User: The target is a Mur ligase family glutamate ligase domain from Alphaproteobacteria: MRCNAIREGLTGFVSDPRDNPGRFNEFRYNGARVFIDFAHNPHSIAAVCDALSVFPSTRRFLMLSQPGDRSDQDIDEATTTALQFQPDLIVAAEIADYLRGRALSETPGLIEASAIAAGIKPENILHASSPSKGAKVILDQVQPGDLILLLVLSDRERVFETLAGP

The starting binder is an 88-residue minibinder: MSRREQQRIIRRALRSAKKHKRLLRRLIRRTRSRSNRRAFKHWYRMFSKFERRFRRIDEDDDDQLEDSVFYFKLFVRDVLEEIRARLR

Predicted complex (target, then binder):
Amino acid sequence: MRCNAIREGLTGFVSDPRDNPGRFNEFRYNGARVFIDFAHNPHSIAAVCDALSVFPSTRRFLMLSQPGDRSDQDIDEATTTALQFQPDLIVAAEIADYLRGRALSETPGLIEASAIAAGIKPENILHASSPSKGAKVILDQVQPGDLILLLVLSDRERVFETLAGP
Amino acid sequence: MSRREQQRIIRRALRSAKKHKRLLRRLIRRTRSRSNRRAFKHWYRMFSKFERRFRRIDEDDDDQLEDSVFYFKLFVRDVLEEIRARLR
Repeated sequence: MRCNAIREGLTGFVSDPRDNPGRFNEFRYNGARVFIDFAHNPHSIAAVCDALSVFPSTRRFLMLSQPGDRSDQDIDEATTTALQFQPDLIVAAEIADYLRGRALSETPGLIEASAIAAGIKPENILHASSPSKGAKVILDQVQPGDLILLLVLSDRERVFETLAGP
Repeated sequence: MSRREQQRIIRRALRSAKKHKRLLRRLIRRTRSRSNRRAFKHWYRMFSKFERRFRRIDEDDDDQLEDSVFYFKLFVRDVLEEIRARLR
């Protein structure tokens, strides 16, 4: 699998949900650009943010989640790295199937704490009970010129369904 | 994959970054548009950032290499599309 992805990346890679579901999948929604990606470690997150830097934007929305088996330090690093995207609004999404021994709201709370420590105003940080609900909160308010990055590890099919519905 | 294959892929990516930086440097010198010059300079710096990422890939970390190549190719495609849009 990894060898195939590297070969495809060198020979004219196509980012289509059918070919690479959940990986830099680009959608248009109400004139906004929406990207879905499953990047979850700092190197991948930084690369996604760098790739998106080509696009102009009026506002930027970020959704992210972290599985509960990551250390507090890992969650902080991933969140801080994702802030390279310079979001105006952040949604910390719960992934209830991936609590891994943590309590509900624990990892979204850590994401929020990291974002606040990095200077994001609390009113610009939202929690969502799932990635699909977090995506809906963002998509209900997007406008032409907005750039949206949805970092989705779980519930990806429902997030795609949210994007498909007008 | 082997270290030889990994190094071949990295060298190919670095050559591509260098090629596009040369194109951007020419465009920076020739454009009379401040907005275009700002965008071209930004993309030039981003290609340099990708080069540094490629040079820092850990040995035998196929996932890091795969990710870097994937996003780099998309960045190249999108930069070229934006250049074309700004010139015509």

Where do they meet?

Model: The binder's third helix lies across target Arg23, Phe24, Asp37 and a helical stretch around Ala47. Its second helix meets target Asp50, Ser53 and Val54. All structures and binding outcomes here are computed, and none has been measured.

User: Rank F70M against the starting design: which binds more strongly?

Model: The starting design, by a large predicted margin. Binder Phe70 rests against target Phe13, Arg23 and Phe24, while the methionine variant has no reliable pose. A flexible chain probably cannot replace the ring's broad, flat surface.

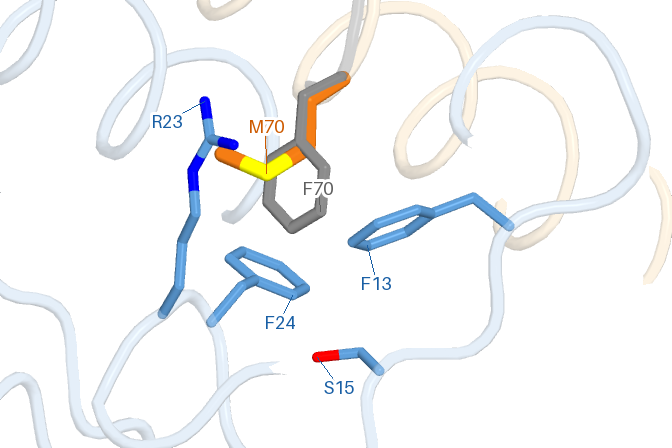
F70M overlaid on the earlier pose near target Phe13, Arg23 and Phe24, with the old side chain gray, the new orange and target residues blue. Each close-up shows one of several predicted models, with close polar atoms joined by dashes; a bond that most other predictions lack is treated as absent in the text.

User: What would you expect from M1I with D63E?

Model: Expect roughly unchanged binding. Neither binder position, in the opening loop or third helix, holds a lasting target contact before or after. Neither substitution is retained.

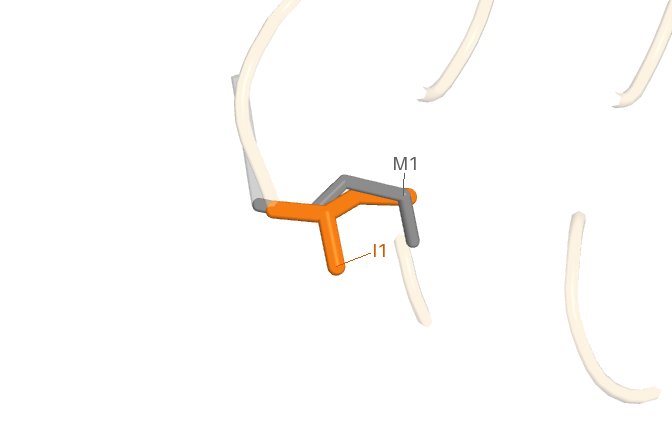
M1I, with no target residue near enough to draw.

User: What happens if we go with L65V?

Model: Predicted binding stays about level, so Leu65 remains. Neither side chain steadily touches the target. Binder Arg53 and Ser68 gain contacts with target His43, without evident benefit.

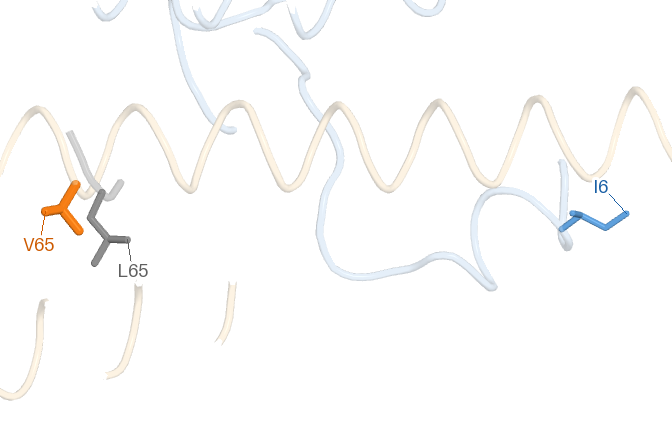
L65V near target Ile6.

User: Would you keep or drop Y71I with F75S?

Model: Drop the pair; predicted binding suffers greatly. Binder Tyr71 nestles among target Phe24, Ala47, Val48 and Ala51 and hydrogen-bonds to Asp37, while binder Phe75 covers target Ala51 and Val54. Without both rings, no dependable pose emerges. Lost hydrophobic packing is a plausible cause, though the blame cannot be divided.

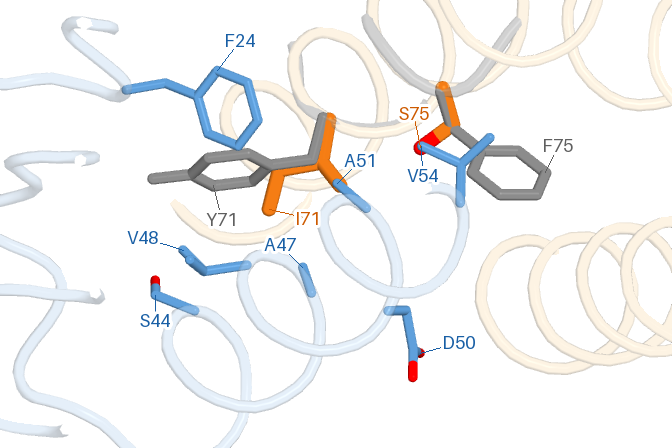
Y71I and F75S overlaid on the earlier pose near target Phe24, Ala47, Ala51 and Val54.

User: What is the expected outcome of L74K?

Model: Likely improved binding, making this the best design so far. Binder Lys74 keeps leucine's contact with target Phe24 and also reaches Ser15, while binder Met46 picks up target Ser53. Lysine may suit this spot because its hydrocarbon stem can pack while its tip stays in water.

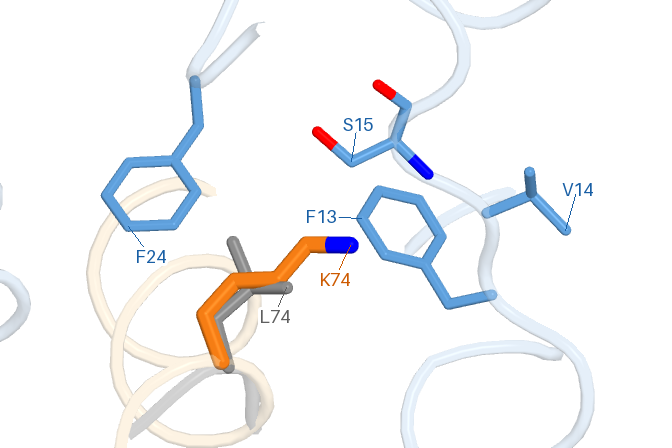
L74K near target Ser15 and Phe24.

User: Is D78N bad news for binding?

Model: No, predicted binding rises sharply, and Asn78 carries forward. Like aspartate, it sits against target Val54 and Phe55, but it adds a hydrogen bond to the backbone of Ala51. An amide can donate that bond, and probably costs less than a charge beside hydrophobic residues. Among other changes, binder Glu82 gains a salt bridge with target Arg33.

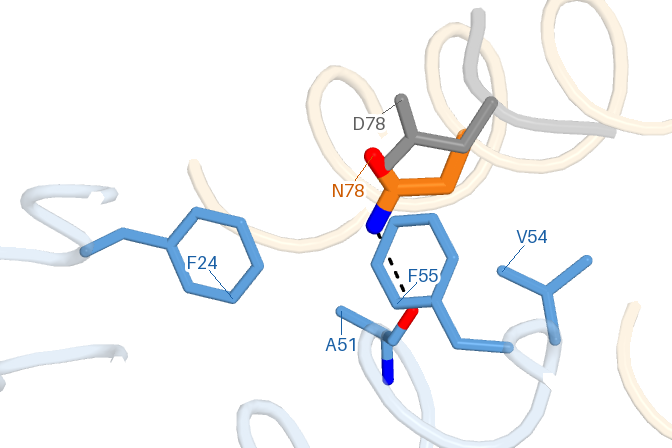
D78N near target Ala51, Val54 and Phe55.

User: Which binds more strongly, Y71K or the best design so far?

Model: The best design so far is predicted to be far stronger. Binder Tyr71 supplies both packing and a hydrogen bond to target Asp37; with lysine, no trustworthy pose is found. Lysine could in principle pair with Asp37, but presumably fits the hydrophobic surroundings poorly.

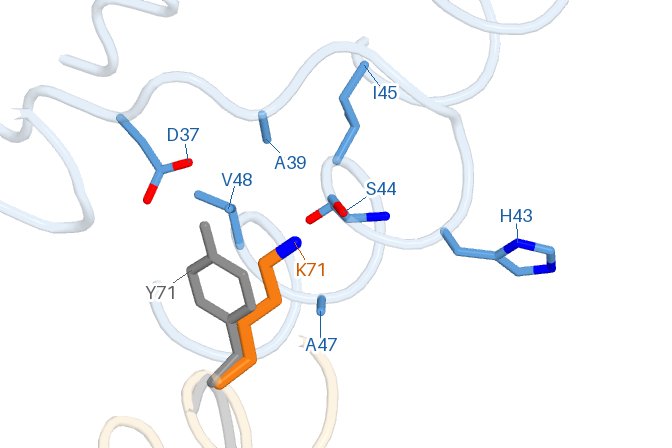
Y71K overlaid on the earlier pose near target Asp37, Ala47 and Val48.

User: What should this step, E82M, do?

Model: Expect stronger binding, so Met82 joins the design. The binder gives up this position's salt bridge with target Arg33, but keeps touching Val54 and Phe55 and now reaches Pro56. Covering that nonpolar loop seems to be worth more than the charge pair.

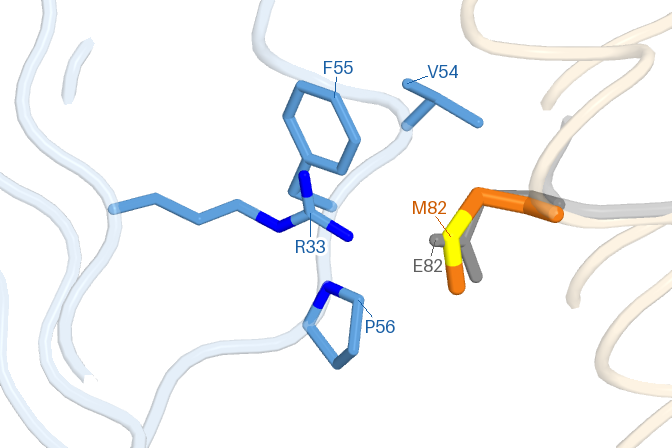
E82M near target Arg33, Val54, Phe55 and Pro56.

User: What happens with M46E plus F50W?

Model: Modelled binding weakens, and both are discarded. Originally both binder residues lean on target Asp50. Glu46 hydrogen-bonds to target Ser53 but brings negative charge near Asp50, while Trp50 extends onto target Ala47 and Ala51. Binder Asn78 loses its backbone bond, and binder Glu81 its salt bridge with target Arg33. Repulsion or added bulk could be responsible.

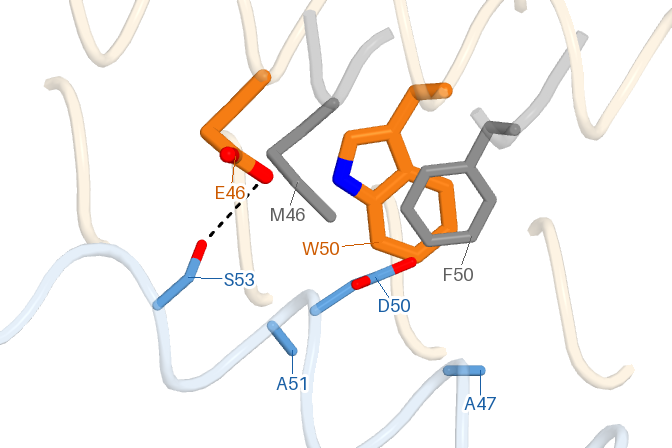
M46E and F50W near target Ala47, Asp50, Ala51 and Ser53.

User: Keep or drop Y71H?

Model: Drop it; predicted binding falls. Binder His71 still hydrogen-bonds to target Asp37 and touches Ala47 and Val48, but misses Phe24. The pose shifts: binder Phe70 and Lys74 also leave target Phe24, and binder Asp67 loses target Arg23. Tyrosine's size apparently matters alongside its hydrogen bond.

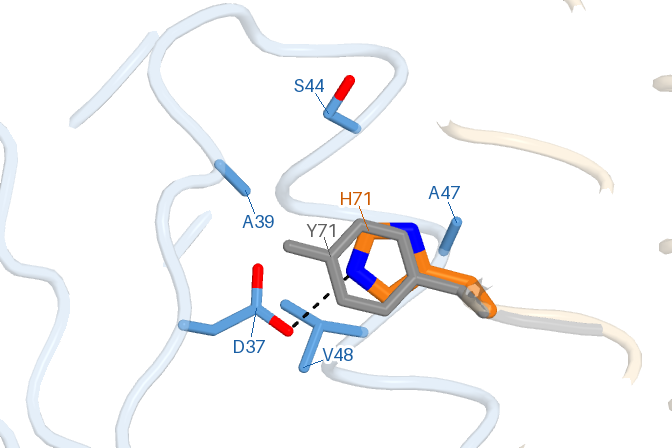
Y71H near target Asp37, Ala47 and Val48.

User: How should K49I with E66F compare with the best design so far?

Model: Likely much weaker, so neither stays. Binder Lys49 forms a salt bridge with target Asp50, and binder Glu66 with target Arg23. Their hydrophobic replacements hardly reach those partners. This suggests charge pairing matters here, although the step cannot separate the two losses.

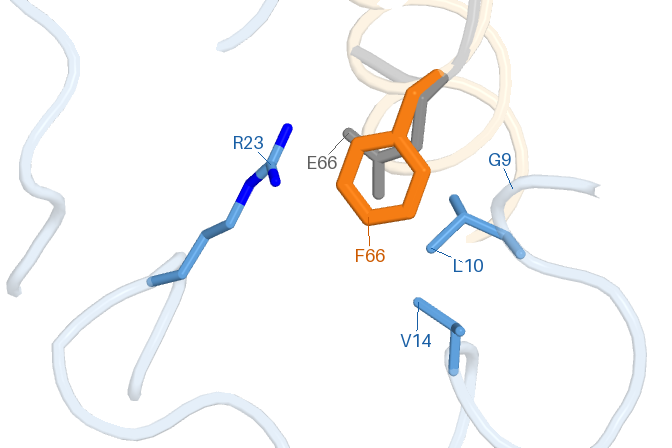
E66F near target Leu10, Val14 and Arg23.

User: Does K74E hurt?

Model: No, the prediction is neutral, and Lys74 stays. Binder Glu74 lies against target Phe24 just as lysine does. The earlier gain over leucine therefore probably reflects a flexible side chain with a polar tip rather than positive charge.

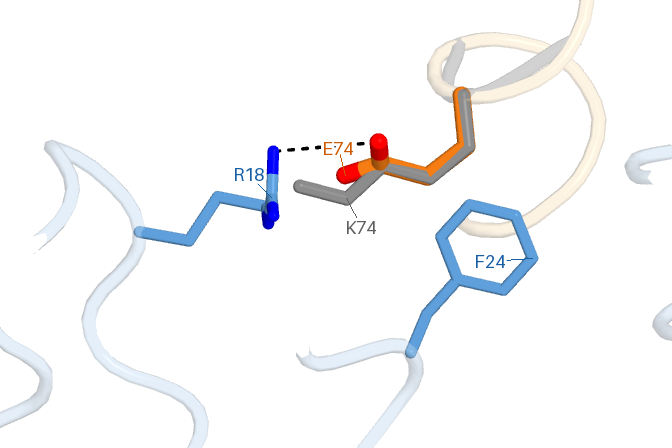
K74E near target Arg18 and Phe24.

User: Rank W43F with A85E against the best design so far.

Model: The variant is predicted to be stronger, and both carry forward. Binder Phe43 preserves tryptophan's contact with target Val54. Binder Glu85 forms a salt bridge with target Arg33, where alanine had no steady contact. Binder His42 also gains hydrogen bonds to target Ser53. Either substitution, or both, could account for the improvement.

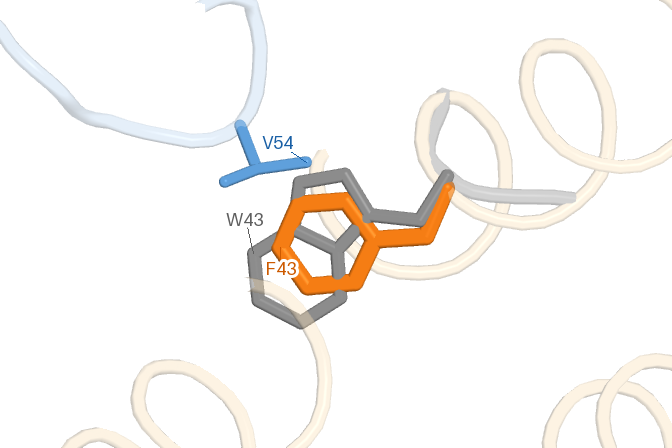
W43F near target Val54.

User: What would you expect from F70E?

Model: Expect weaker binding, so Phe70 remains. Its ring packs against target Arg23 and Phe24, whereas glutamate finds no stable contact, and binder Glu66 loses its salt bridge with target Arg23. As with methionine, the missing ring is the likely problem.

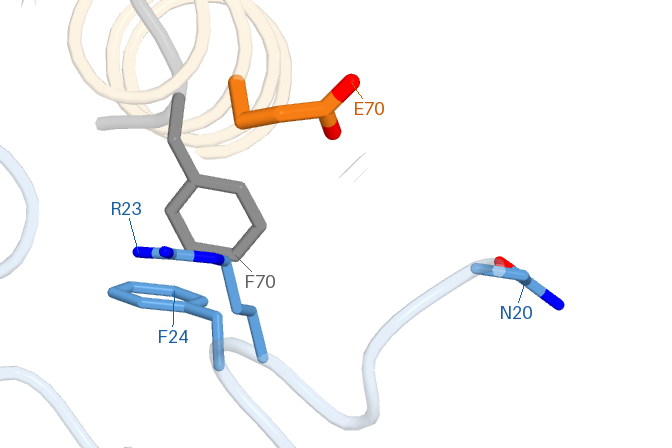
F70E near target Asn20, Arg23 and Phe24.

User: What if we go with D67R and E81K?

Model: Predicted binding declines, and the pair is dropped. Binder Asp67 pairs with target Arg23 and hydrogen-bonds to Ser44; arginine only grazes Ser44. Binder Lys81 reverses glutamate's situation, attracting target Glu26 but facing like charge at Arg33. The pose moves, breaking salt bridges from binder Glu66 to target Arg23 and binder Arg77 to target Glu26. The reversals together seem to disrupt a wider charge network.

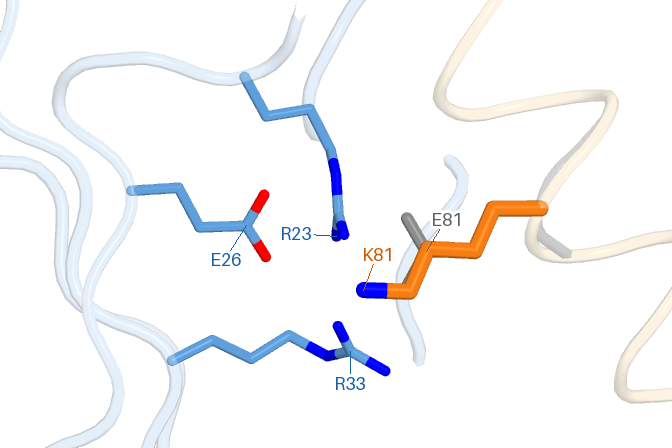
E81K near target Arg23, Glu26 and Arg33.

User: Is Q64N worth keeping?

Model: Either way; predicted binding holds level, and Gln64 stays. Both amides touch target His43, so the shorter one appears sufficient.

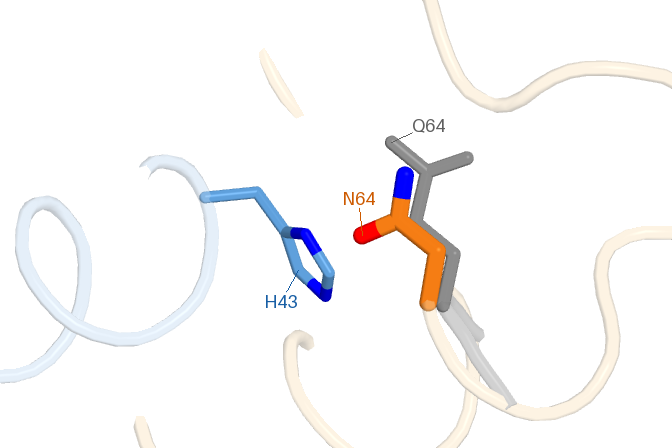
Q64N near target His43.

User: What is the expected outcome of R12K?

Model: Likely comparable binding, so Arg12 stays. From the binder's first helix, arginine rests on target Phe13, which lysine only brushes. That contact seems to contribute little.

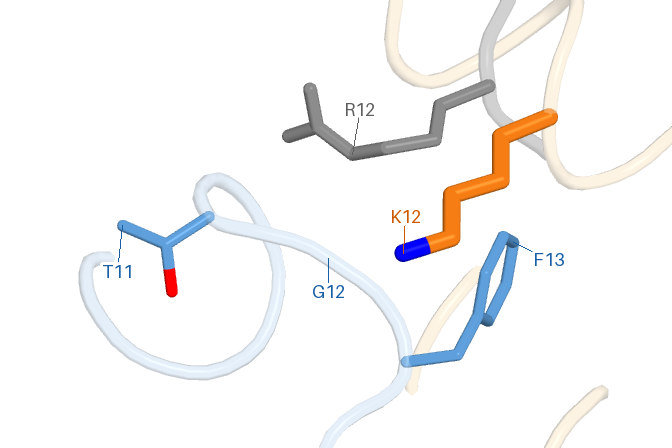
R12K near target Thr11, Gly12 and Phe13.

User: Which design is best overall?

Model: The one carrying W43F, L74K, D78N, E82M and A85E, predicted to bind far better than the start, with a confidently modelled interface: MSRREQQRIIRRALRSAKKHKRLLRRLIRRTRSRSNRRAFKHFYRMFSKFERRFRRIDEDDDDQLEDSVFYFKKFVRNVLEMIRERLR

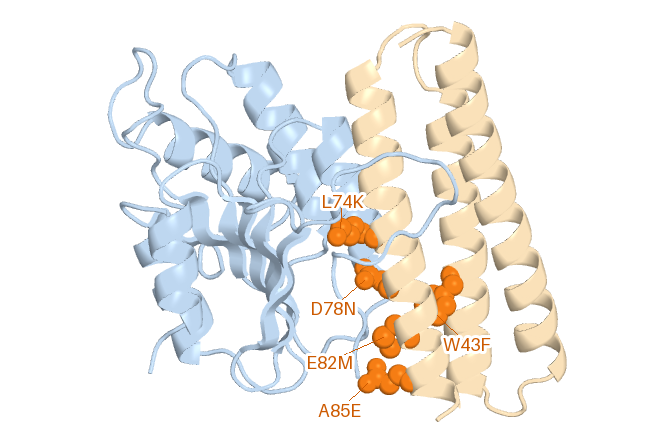
The final complex, with the target pale blue, the binder pale orange and side chains differing from the start as orange spheres.

User: What does this target want from a binder?

Model: The predictions favor an aromatic center on the binder's third helix: Phe70 against target Arg23 and Phe24, and Tyr71 packing among target Phe24, Ala47 and Val48 while bonding to Asp37. Binder Phe75 extends that surface, though it is never changed alone.

Further along, they favor a flexible, polar-tipped residue at binder position 74, a neutral hydrogen-bond donor at 78 for the backbone of target Ala51, and a hydrophobic chain at 82 over target Val54, Phe55 and Pro56.

Around this center, they favor complementary charges, on evidence from paired substitutions: binder Lys49 facing target Asp50, binder Glu66 and Asp67 facing target Arg23, and binder Glu81 and Glu85 facing target Arg33.

They disfavor replacing the central rings, charging position 78 as aspartate does, and probably stripping those salt bridges or placing an acid beside target Asp50. Conservative changes at binder positions 1, 12, 63, 64 and 65 make little predicted difference.